The target was the bacterial antirestriction protein KlcA.

Target sequence: MTDVQIPSPIVATRVAEADRLRFLPTYFGPSMLRMLRGEALVFGWMGRLCAAYHGGFWHFYTLSNGGFYMAPEHDGRLRIEVDGNGFAGELSADAAGIVATLFALNQLCAELAGTADADALIDRYHHLAAFASEHAEAAAIYRAID

Starting minibinder: SEERLRRIFNRLRDKVRASGRRPSYETLRQGGADNPDLPDAEVIQIVKWLAKEFEADWLQAFADIFS

In silico complex, binder last:
Amino acid sequence: MTDVQIPSPIVATRVAEADRLRFLPTYFGPSMLRMLRGEALVFGWMGRLCAAYHGGFWHFYTLSNGGFYMAPEHDGRLRIEVDGNGFAGELSADAAGIVATLFALNQLCAELAGTADADALIDRYHHLAAFASEHAEAAAIYRAID
Amino acid sequence: SEERLRRIFNRLRDKVRASGRRPSYETLRQGGADNPDLPDAEVIQIVKWLAKEFEADWLQAFADIFS
Repeated sequence: MTDVQIPSPIVATRVAEADRLRFLPTYFGPSMLRMLRGEALVFGWMGRLCAAYHGGFWHFYTLSNGGFYMAPEHDGRLRIEVDGNGFAGELSADAAGIVATLFALNQLCAELAGTADADALIDRYHHLAAFASEHAEAAAIYRAID
Repeated sequence: SEERLRRIFNRLRDKVRASGRRPSYETLRQGGADNPDLPDAEVIQIVKWLAKEFEADWLQAFADIFS
């Protein structure tokens, strides 16, 4: 008997140090220059959204549905301000990373519109958005990306 | 052409030497921004040359992912 009424939650798994080298090529590749662009967009969006962001170490996360995200290593809350929609709020580093990753993916998809690379990134966006809907901070994340 | 590619590599190598640091992802990002039209194969070749020049095993492994 399969349980078709209670879908399994999407699980985030932090990428171990041994696996970090393949993470960005897997999700932002196959081109090395496009992979480097994708990473730069995530960092750039964090800098735009969070005045207190000063760089640092980032954790990588794979999602059981095929998505991914990146999040800064940070203790406490990060103030996120989104000029376009007026959102301002305090988010965990995890949620702030999800927001920055969603903005970066959206921008990269627009840059690659009409190519096969865009299709994969569109899927990554939707997989991360699905995880975000299950997140403890879902309301804030969705208001930030609206 | 290999001569143009070697000039790009030499410039990037010299920037890394001047920084006093080992090559990093920032090295690759800067090189890519300065040379946005390089074909993927030439980008990979430059990274392999950097890996050899600086004895950076992780750069070789990184280039091999894309090869």

All structures and binding outcomes here were predicted by a model, and none was measured.

## Mutant 1: V43Y

V43, on the binder's third helix, rested against target M32 and L33 and was swapped for tyrosine. The modelled interface deteriorated sharply, so the starting design remained the reference, the best design so far. The mutant could not be placed reliably on the target. Tyrosine may have pushed a polar hydroxyl into a greasy patch with nothing to hydrogen-bond to.

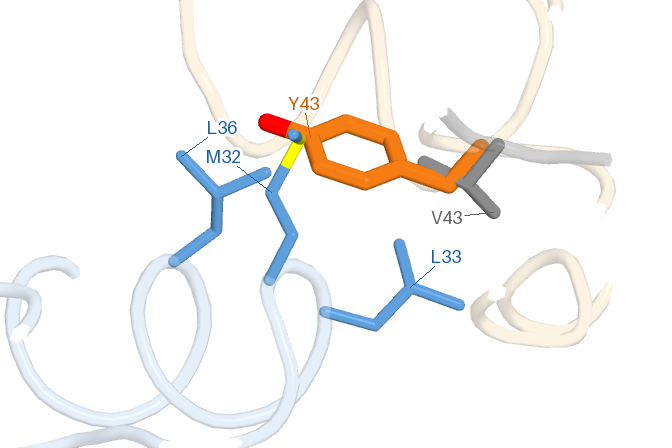
V43Y is laid onto the reference pose beside target M32, L33 and L36, with the old side chain gray, the new one orange and target residues blue. These views use one predicted model apiece and draw its polar contacts as dashes; a bond that most other predictions lack is treated as absent in the text.

## Mutant 2: R29M

Methionine replaced R29, which reached from the binder's second helix to lie against target L36 and form a salt bridge with target E39. This swap was expected to hurt binding and was dropped. No dependable binding geometry emerged. Methionine can mimic the hydrocarbon stem of arginine but carries no charge, so the loss of the salt bridge was the likely cost.

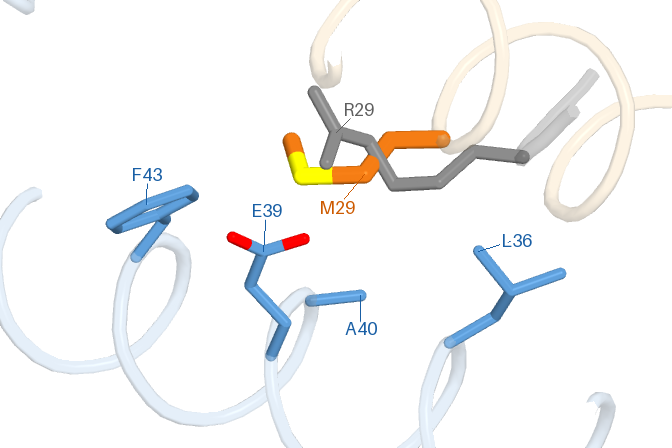
R29M is shown with target L36, E39, A40 and F43.

## Mutant 3: W58Y

W58, on the binder's fourth helix, only grazed target L21 and was changed to tyrosine. By the model, the mutant was less likely to bind than the reference. Its position on the target was uncertain, and so faint an original contact did not explain the result. The larger tryptophan ring may have supported the binder's own fold.

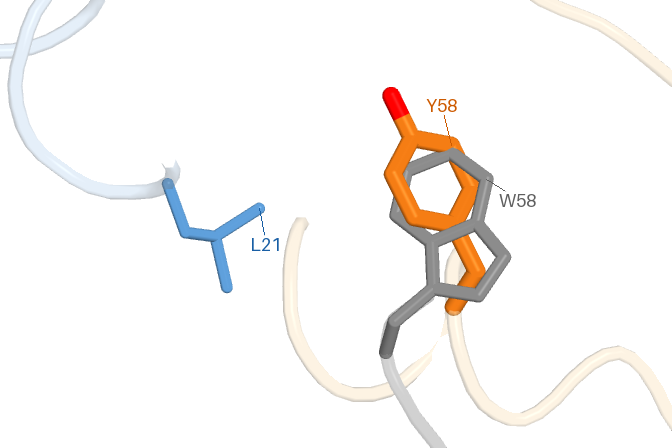
W58Y appears next to target L21.

## Mutant 4: Y25Q and F62L

Glutamine replaced Y25, which brushed target L21, M35, L36 and E39 from the binder's second helix. Leucine replaced F62, which sat against target L21, M32 and M35 from the fourth. Together the swaps were expected to hurt binding badly, and the reference stood. The model found no convincing arrangement for the complex. Removing both aromatic rings and adding a polar amide may have left the hydrophobic surface poorly covered, but this mutant alone could not assign blame to either swap.

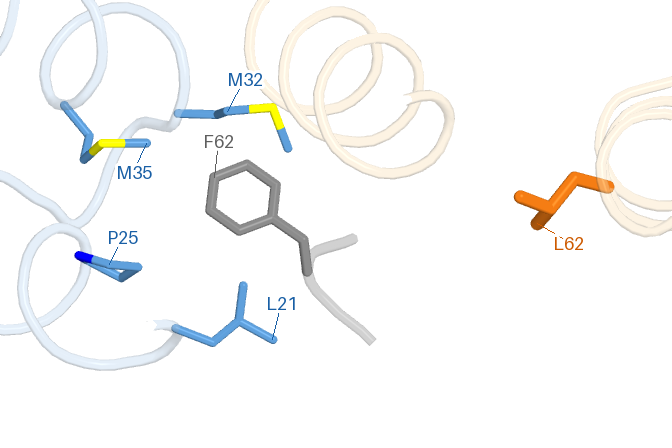
F62L is overlaid on the reference pose with target L21, P25, M32 and M35.

## Mutant 5: A61I

A61, on the binder's fourth helix, made only glancing contact with target L21 and was enlarged to isoleucine. The model rated this mutant far less likely to bind, and it was set aside. There was no trustworthy pose to inspect. A branched side chain might have crowded its neighbours, and isoleucine also favors a helix less than alanine does.

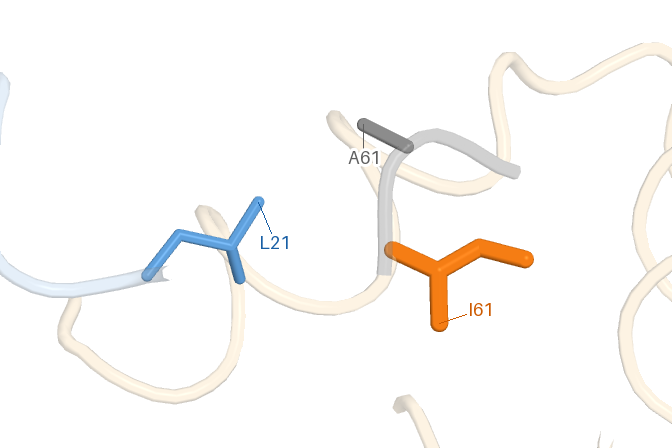
A61I is superimposed on the reference pose near target L21.

## Mutant 6: P36I

Isoleucine took the place of P36, a binder loop residue just within reach of target L33. The modelled interface deteriorated severely, leaving the reference unchanged. The mutant had no well-defined placement, and the proline's marginal contact offered little explanation. Its rigid ring may have shaped the loop between the second and third helices, both of which met the target.

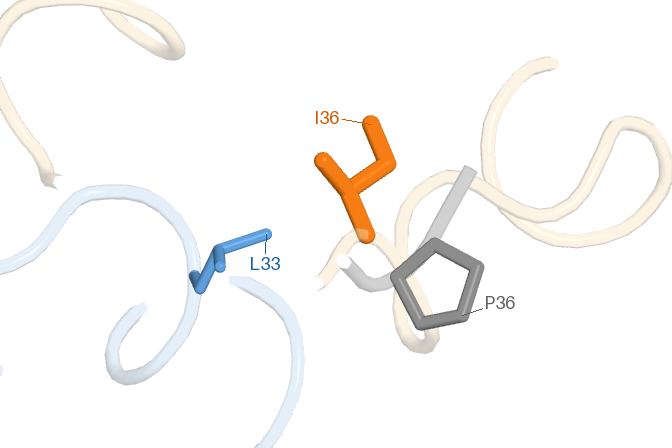
P36I is drawn beside target L33.

## Mutant 7: D40S

D40, on the binder's third helix, leaned on target S31 and hydrogen-bonded to it. Swapping it for serine was expected to hurt binding greatly, so aspartate stayed. The model could not settle on a bound structure. Serine can form hydrogen bonds too, but it may have been too short to reach this target loop.

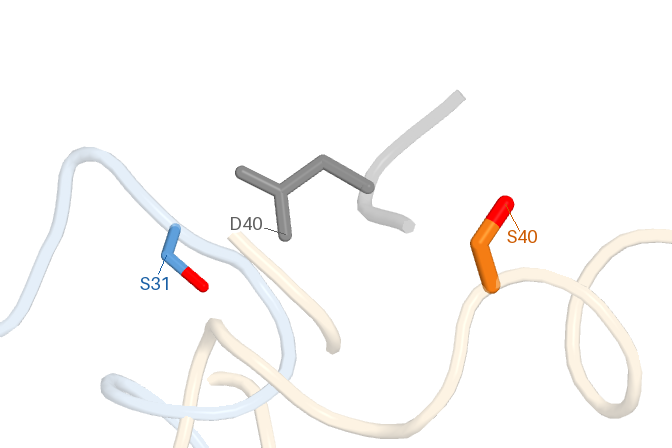
D40S is laid onto the reference pose next to target S31.

## Mutant 8: Y25M

Binder Y25, with its light contacts to target L21, M35, L36 and E39, was swapped for methionine. The modelled interface improved greatly, and this mutant became the reference.

M25 settled against target M35. Elsewhere, binder R29 gained packing against target E39 and F43, and binder F62 reached target P25. A slim, flexible hydrophobic chain probably fitted where the tyrosine ring had not, letting the surrounding residues sit closer.

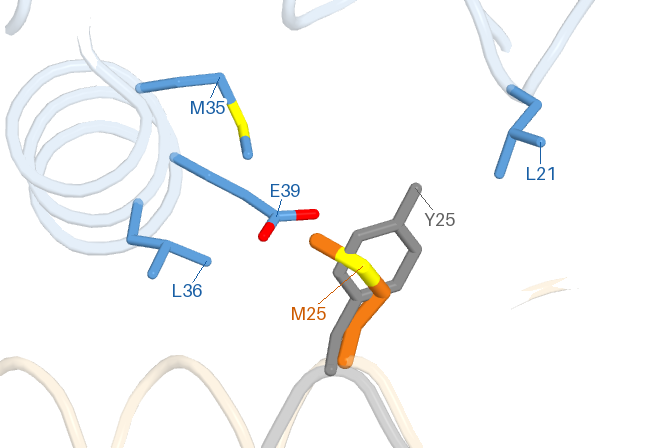
Y25M is shown among target L21, M35, L36 and E39.

## Mutant 9: F62L

In the new reference, binder F62 lay against target L21, P25, M32 and M35, and it alone was changed to leucine. By the model, the mutant was more likely to bind, and F62L was carried forward with Y25M.

L62 kept target L21 and M35 but drew back from P25 and M32, while binder M25 loosened from target M35. The contacts therefore did not explain the gain, although a smaller side chain may have eased crowding. The same swap had been part of mutant 4, which suggested that the trouble there was glutamine at position 25, or that leucine's benefit depended on having methionine there.

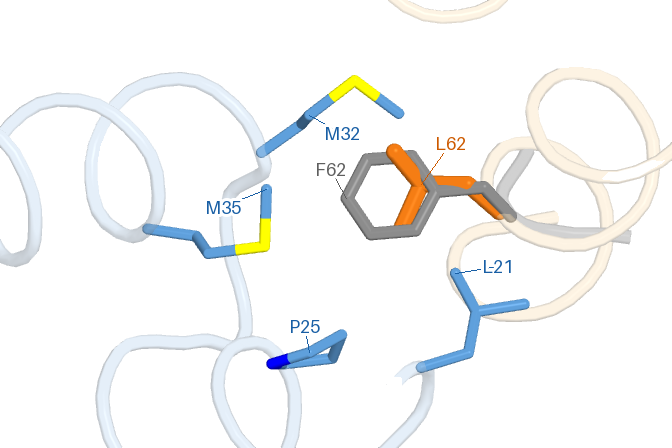
F62L appears with target L21, P25, M32 and M35.

## Mutant 10: M25L

Binder M25, now only skimming target L24, M35, L36 and E39, was swapped for leucine. This was expected to hurt binding substantially, and methionine was retained. No reliable pose was obtained. Since leucine is also hydrophobic and of similar size, shape was the likelier issue. Of the residues tried here, only methionine offered an unbranched, nonpolar chain.

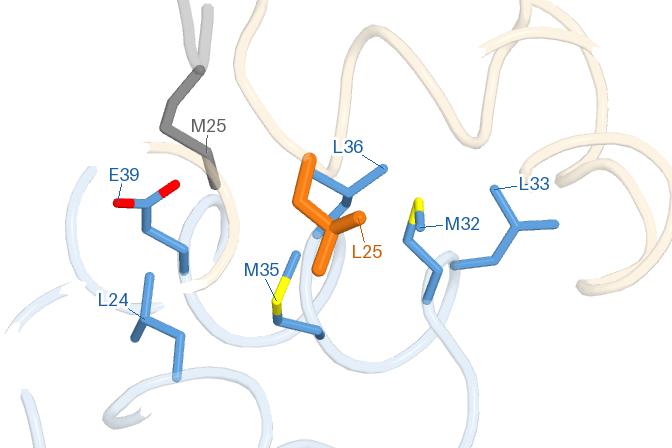
M25L is overlaid on the reference pose amid target L24, M32, L33, M35, L36 and E39.

## Mutant 11: G32A and P39N

Alanine replaced G32, which grazed target L33 from the binder's second helix, and asparagine replaced P39, a binder loop residue with no consistent target contact. The modelled interface improved, and both swaps entered the reference.

The new residues stayed peripheral, with A32 brushing target L33 and L36, and N39 brushing target L33. However, binder D40 gained hydrogen bonds to the backbone of target M32 and L33, and binder M25 closed on target M35 again. Alanine may have steadied its helix, or removing proline may have freed the neighbouring D40 to align better. Neither swap was tested alone, so the credit belonged to the pair.

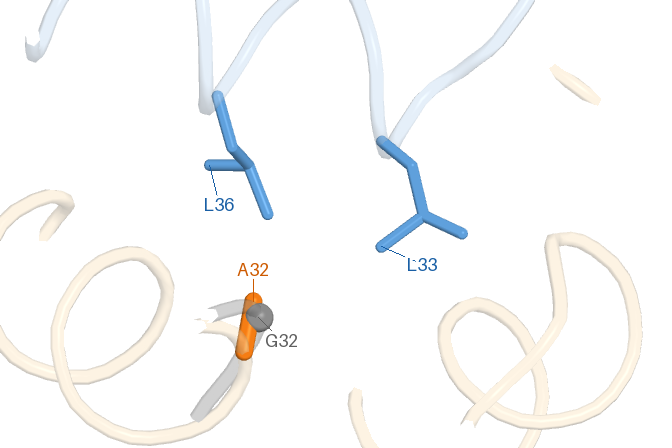
G32A is drawn near target L33 and L36.

## Mutant 12: I65M

I65, on the binder's fourth helix, nestled against target L21, R22 and P25 and was changed to methionine. The model judged the mutant about as likely to bind as the reference, which was kept. M65 met the same target residues, suggesting that this site needed hydrophobic coverage but was not particular about branching.

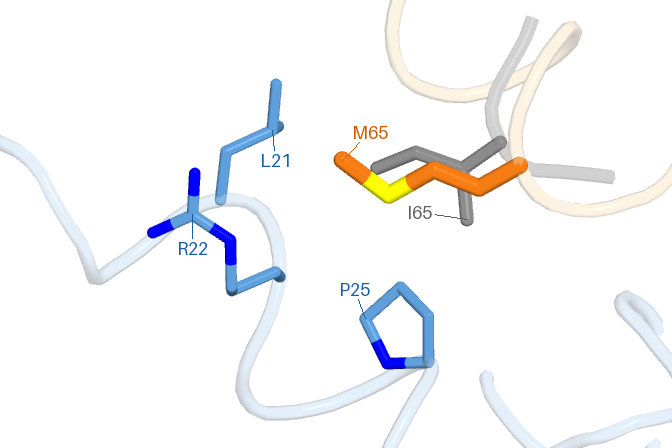
I65M is shown against target L21, R22 and P25.

## Mutant 13: L62F and F66D

Binder L62, in contact with target L21 and M35, was returned to phenylalanine. On the same helix, aspartate replaced F66, which covered target P25, P30, S31, M32 and M35. The mutant was far less likely to bind, by the model, and neither swap was kept.

F62 again spanned target L21, P25, M32 and M35. D66 made a hydrogen bond to the backbone of target M32 but lost the ring's packing. Binder M25 also slipped from target M35, and binder V47 from target M32. Putting a charge in place of a broad nonpolar contact was plausibly costly, though its share was not isolated, and L62F also undid an earlier gain.

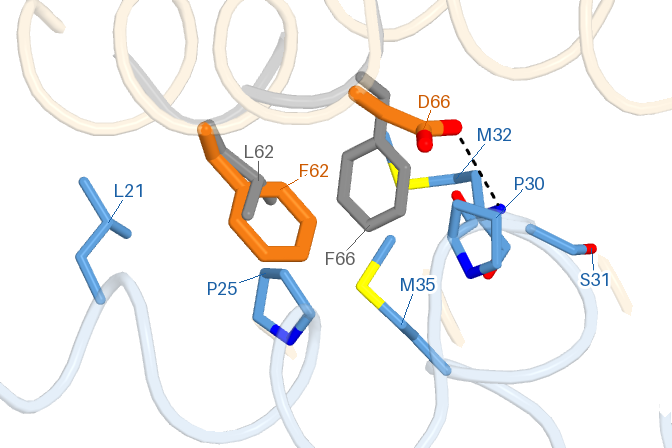
F66D and L62F appear with target L21, P25, P30, S31, M32 and M35.

## Mutant 14: V43F

Binder V43, still resting on target M32 and L33, was swapped for phenylalanine. The modelled interface was about as good as before, and valine stayed. The ring kept those contacts and extended to target L36, while binder M25 lost its packing on target M35, perhaps cancelling any benefit. This tolerance pointed to the hydroxyl, more than ring size, as tyrosine's problem in mutant 1, although the reference had changed since then.

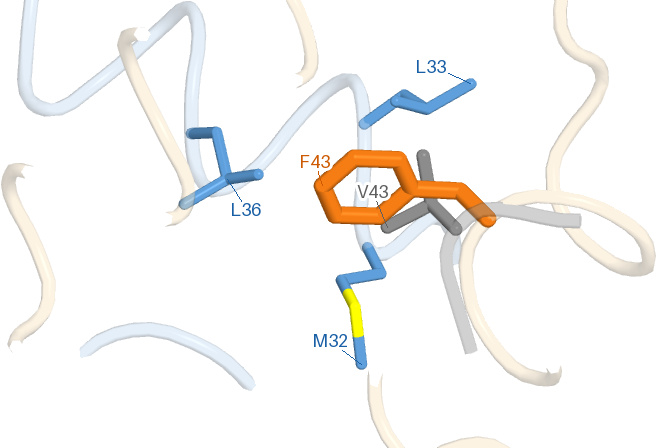
V43F is drawn beside target M32, L33 and L36.

## Mutant 15: D40N

Asparagine replaced binder D40, which lay against target S31 and L33 and hydrogen-bonded to S31 and the backbone of M32 and L33. The swap was expected to make little difference and was not adopted.

N40 preserved the backbone bonds and still touched target S31, but lost the hydrogen bond to S31 and the packing on L33. Binder L62 gained contact with target M32. Alongside the earlier serine mutant, this suggested that reach and hydrogen bonding mattered more here than negative charge.

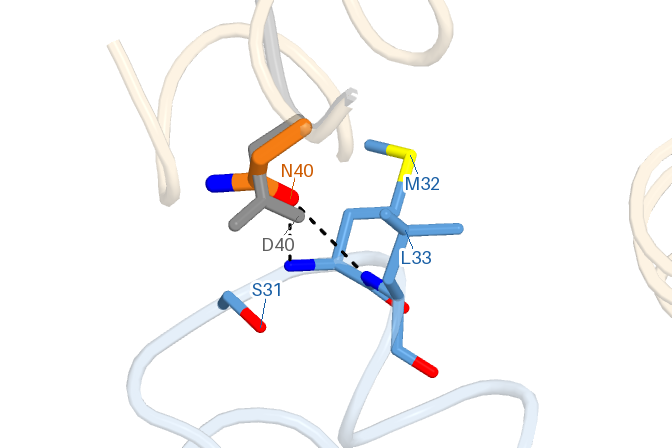
D40N is shown with target S31, M32 and L33.

## Mutant 16: V43M

Methionine was put in place of binder V43, opposite target M32 and L33. By the model, binding was about equally likely, and the reference held. M43 kept both partners and reached target L36 as well. As with phenylalanine, the added reach brought no clear reward, perhaps because binder L28 and R29 already covered that leucine.

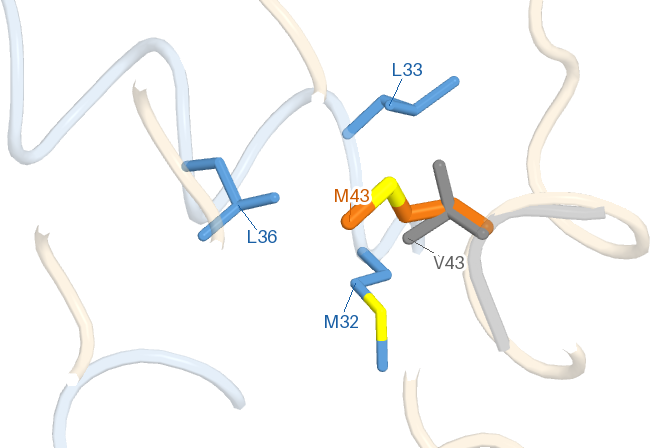
V43M appears alongside target M32, L33 and L36.

## Mutant 17: V47M

V47, on the binder's third helix, pressed against target M32 and was swapped for methionine. The modelled interface deteriorated, so the swap was discarded. M47 still met target M32, leaving no explanation in the contacts themselves. The longer chain may have crowded the site or given up more flexibility on binding, without finding a new partner.

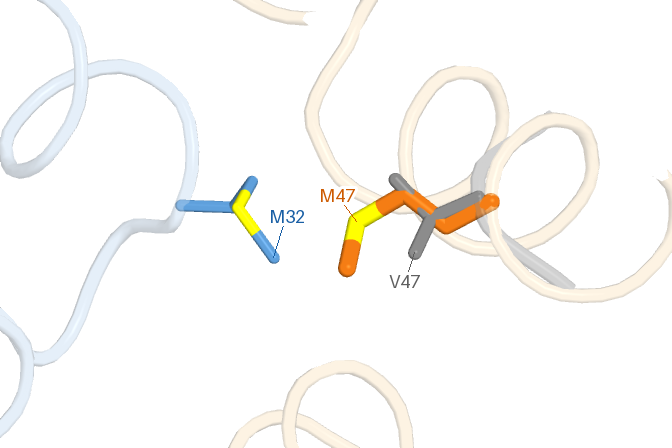
V47M is drawn next to target M32.

## The final design

The best design overall was mutant 11, which carried Y25M, G32A, P39N and F62L. By the model, it was far more likely to bind than the starting design, and its interface was predicted with confidence.

Final sequence: SEERLRRIFNRLRDKVRASGRRPSMETLRQGAADNPDLNDAEVIQIVKWLAKEFEADWLQALADIFS

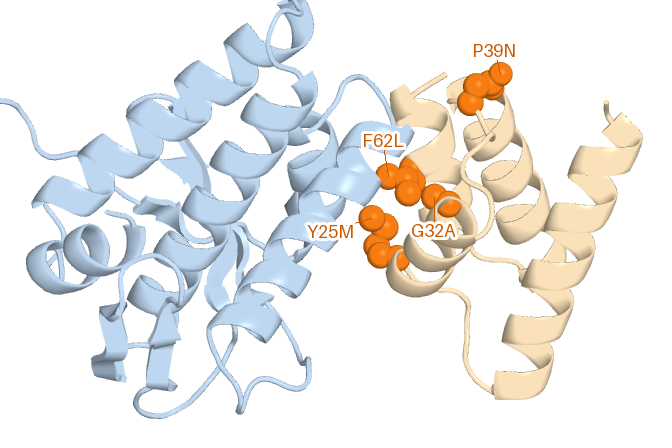
The whole final complex is shown with the target pale blue, the binder pale orange and the side chains that differ from the start as orange spheres.

## What KlcA wanted from a binder

The predictions favored hydrophobic coverage of target L21, P25, M32, L33, M35 and L36, supported by polar anchors. Binder R29 supplied a positive charge opposite target E39. Binder position 40 needed a side chain able to hydrogen-bond to the backbone of target M32 and L33, and either aspartate or asparagine served.

Among the binder's nonpolar positions, the model preferred methionine at 25, leucine at 62 once that methionine was present, and compact valine at 47. Position 43 accepted valine, methionine or phenylalanine, and 65 accepted isoleucine or methionine. Binder F66 provided broad aromatic coverage, though it was only replaced as part of a pair. Binder L28 and I44 met target L36 and M32, respectively, and were never varied. At the binder's margins, the predictions favored A32 with N39, and keeping P36, W58 and A61 despite their faint contacts.

The binder changes to avoid, by the model, were removing the charge at 29, shortening 40 to serine, placing tyrosine at 43, using leucine or tyrosine at 25, and lengthening 47 to methionine. Paired swaps that put glutamine at 25 or aspartate at 66 also fared poorly. Side-chain shape and well-placed polar groups appeared to matter more to predicted binding than simply touching more of the target.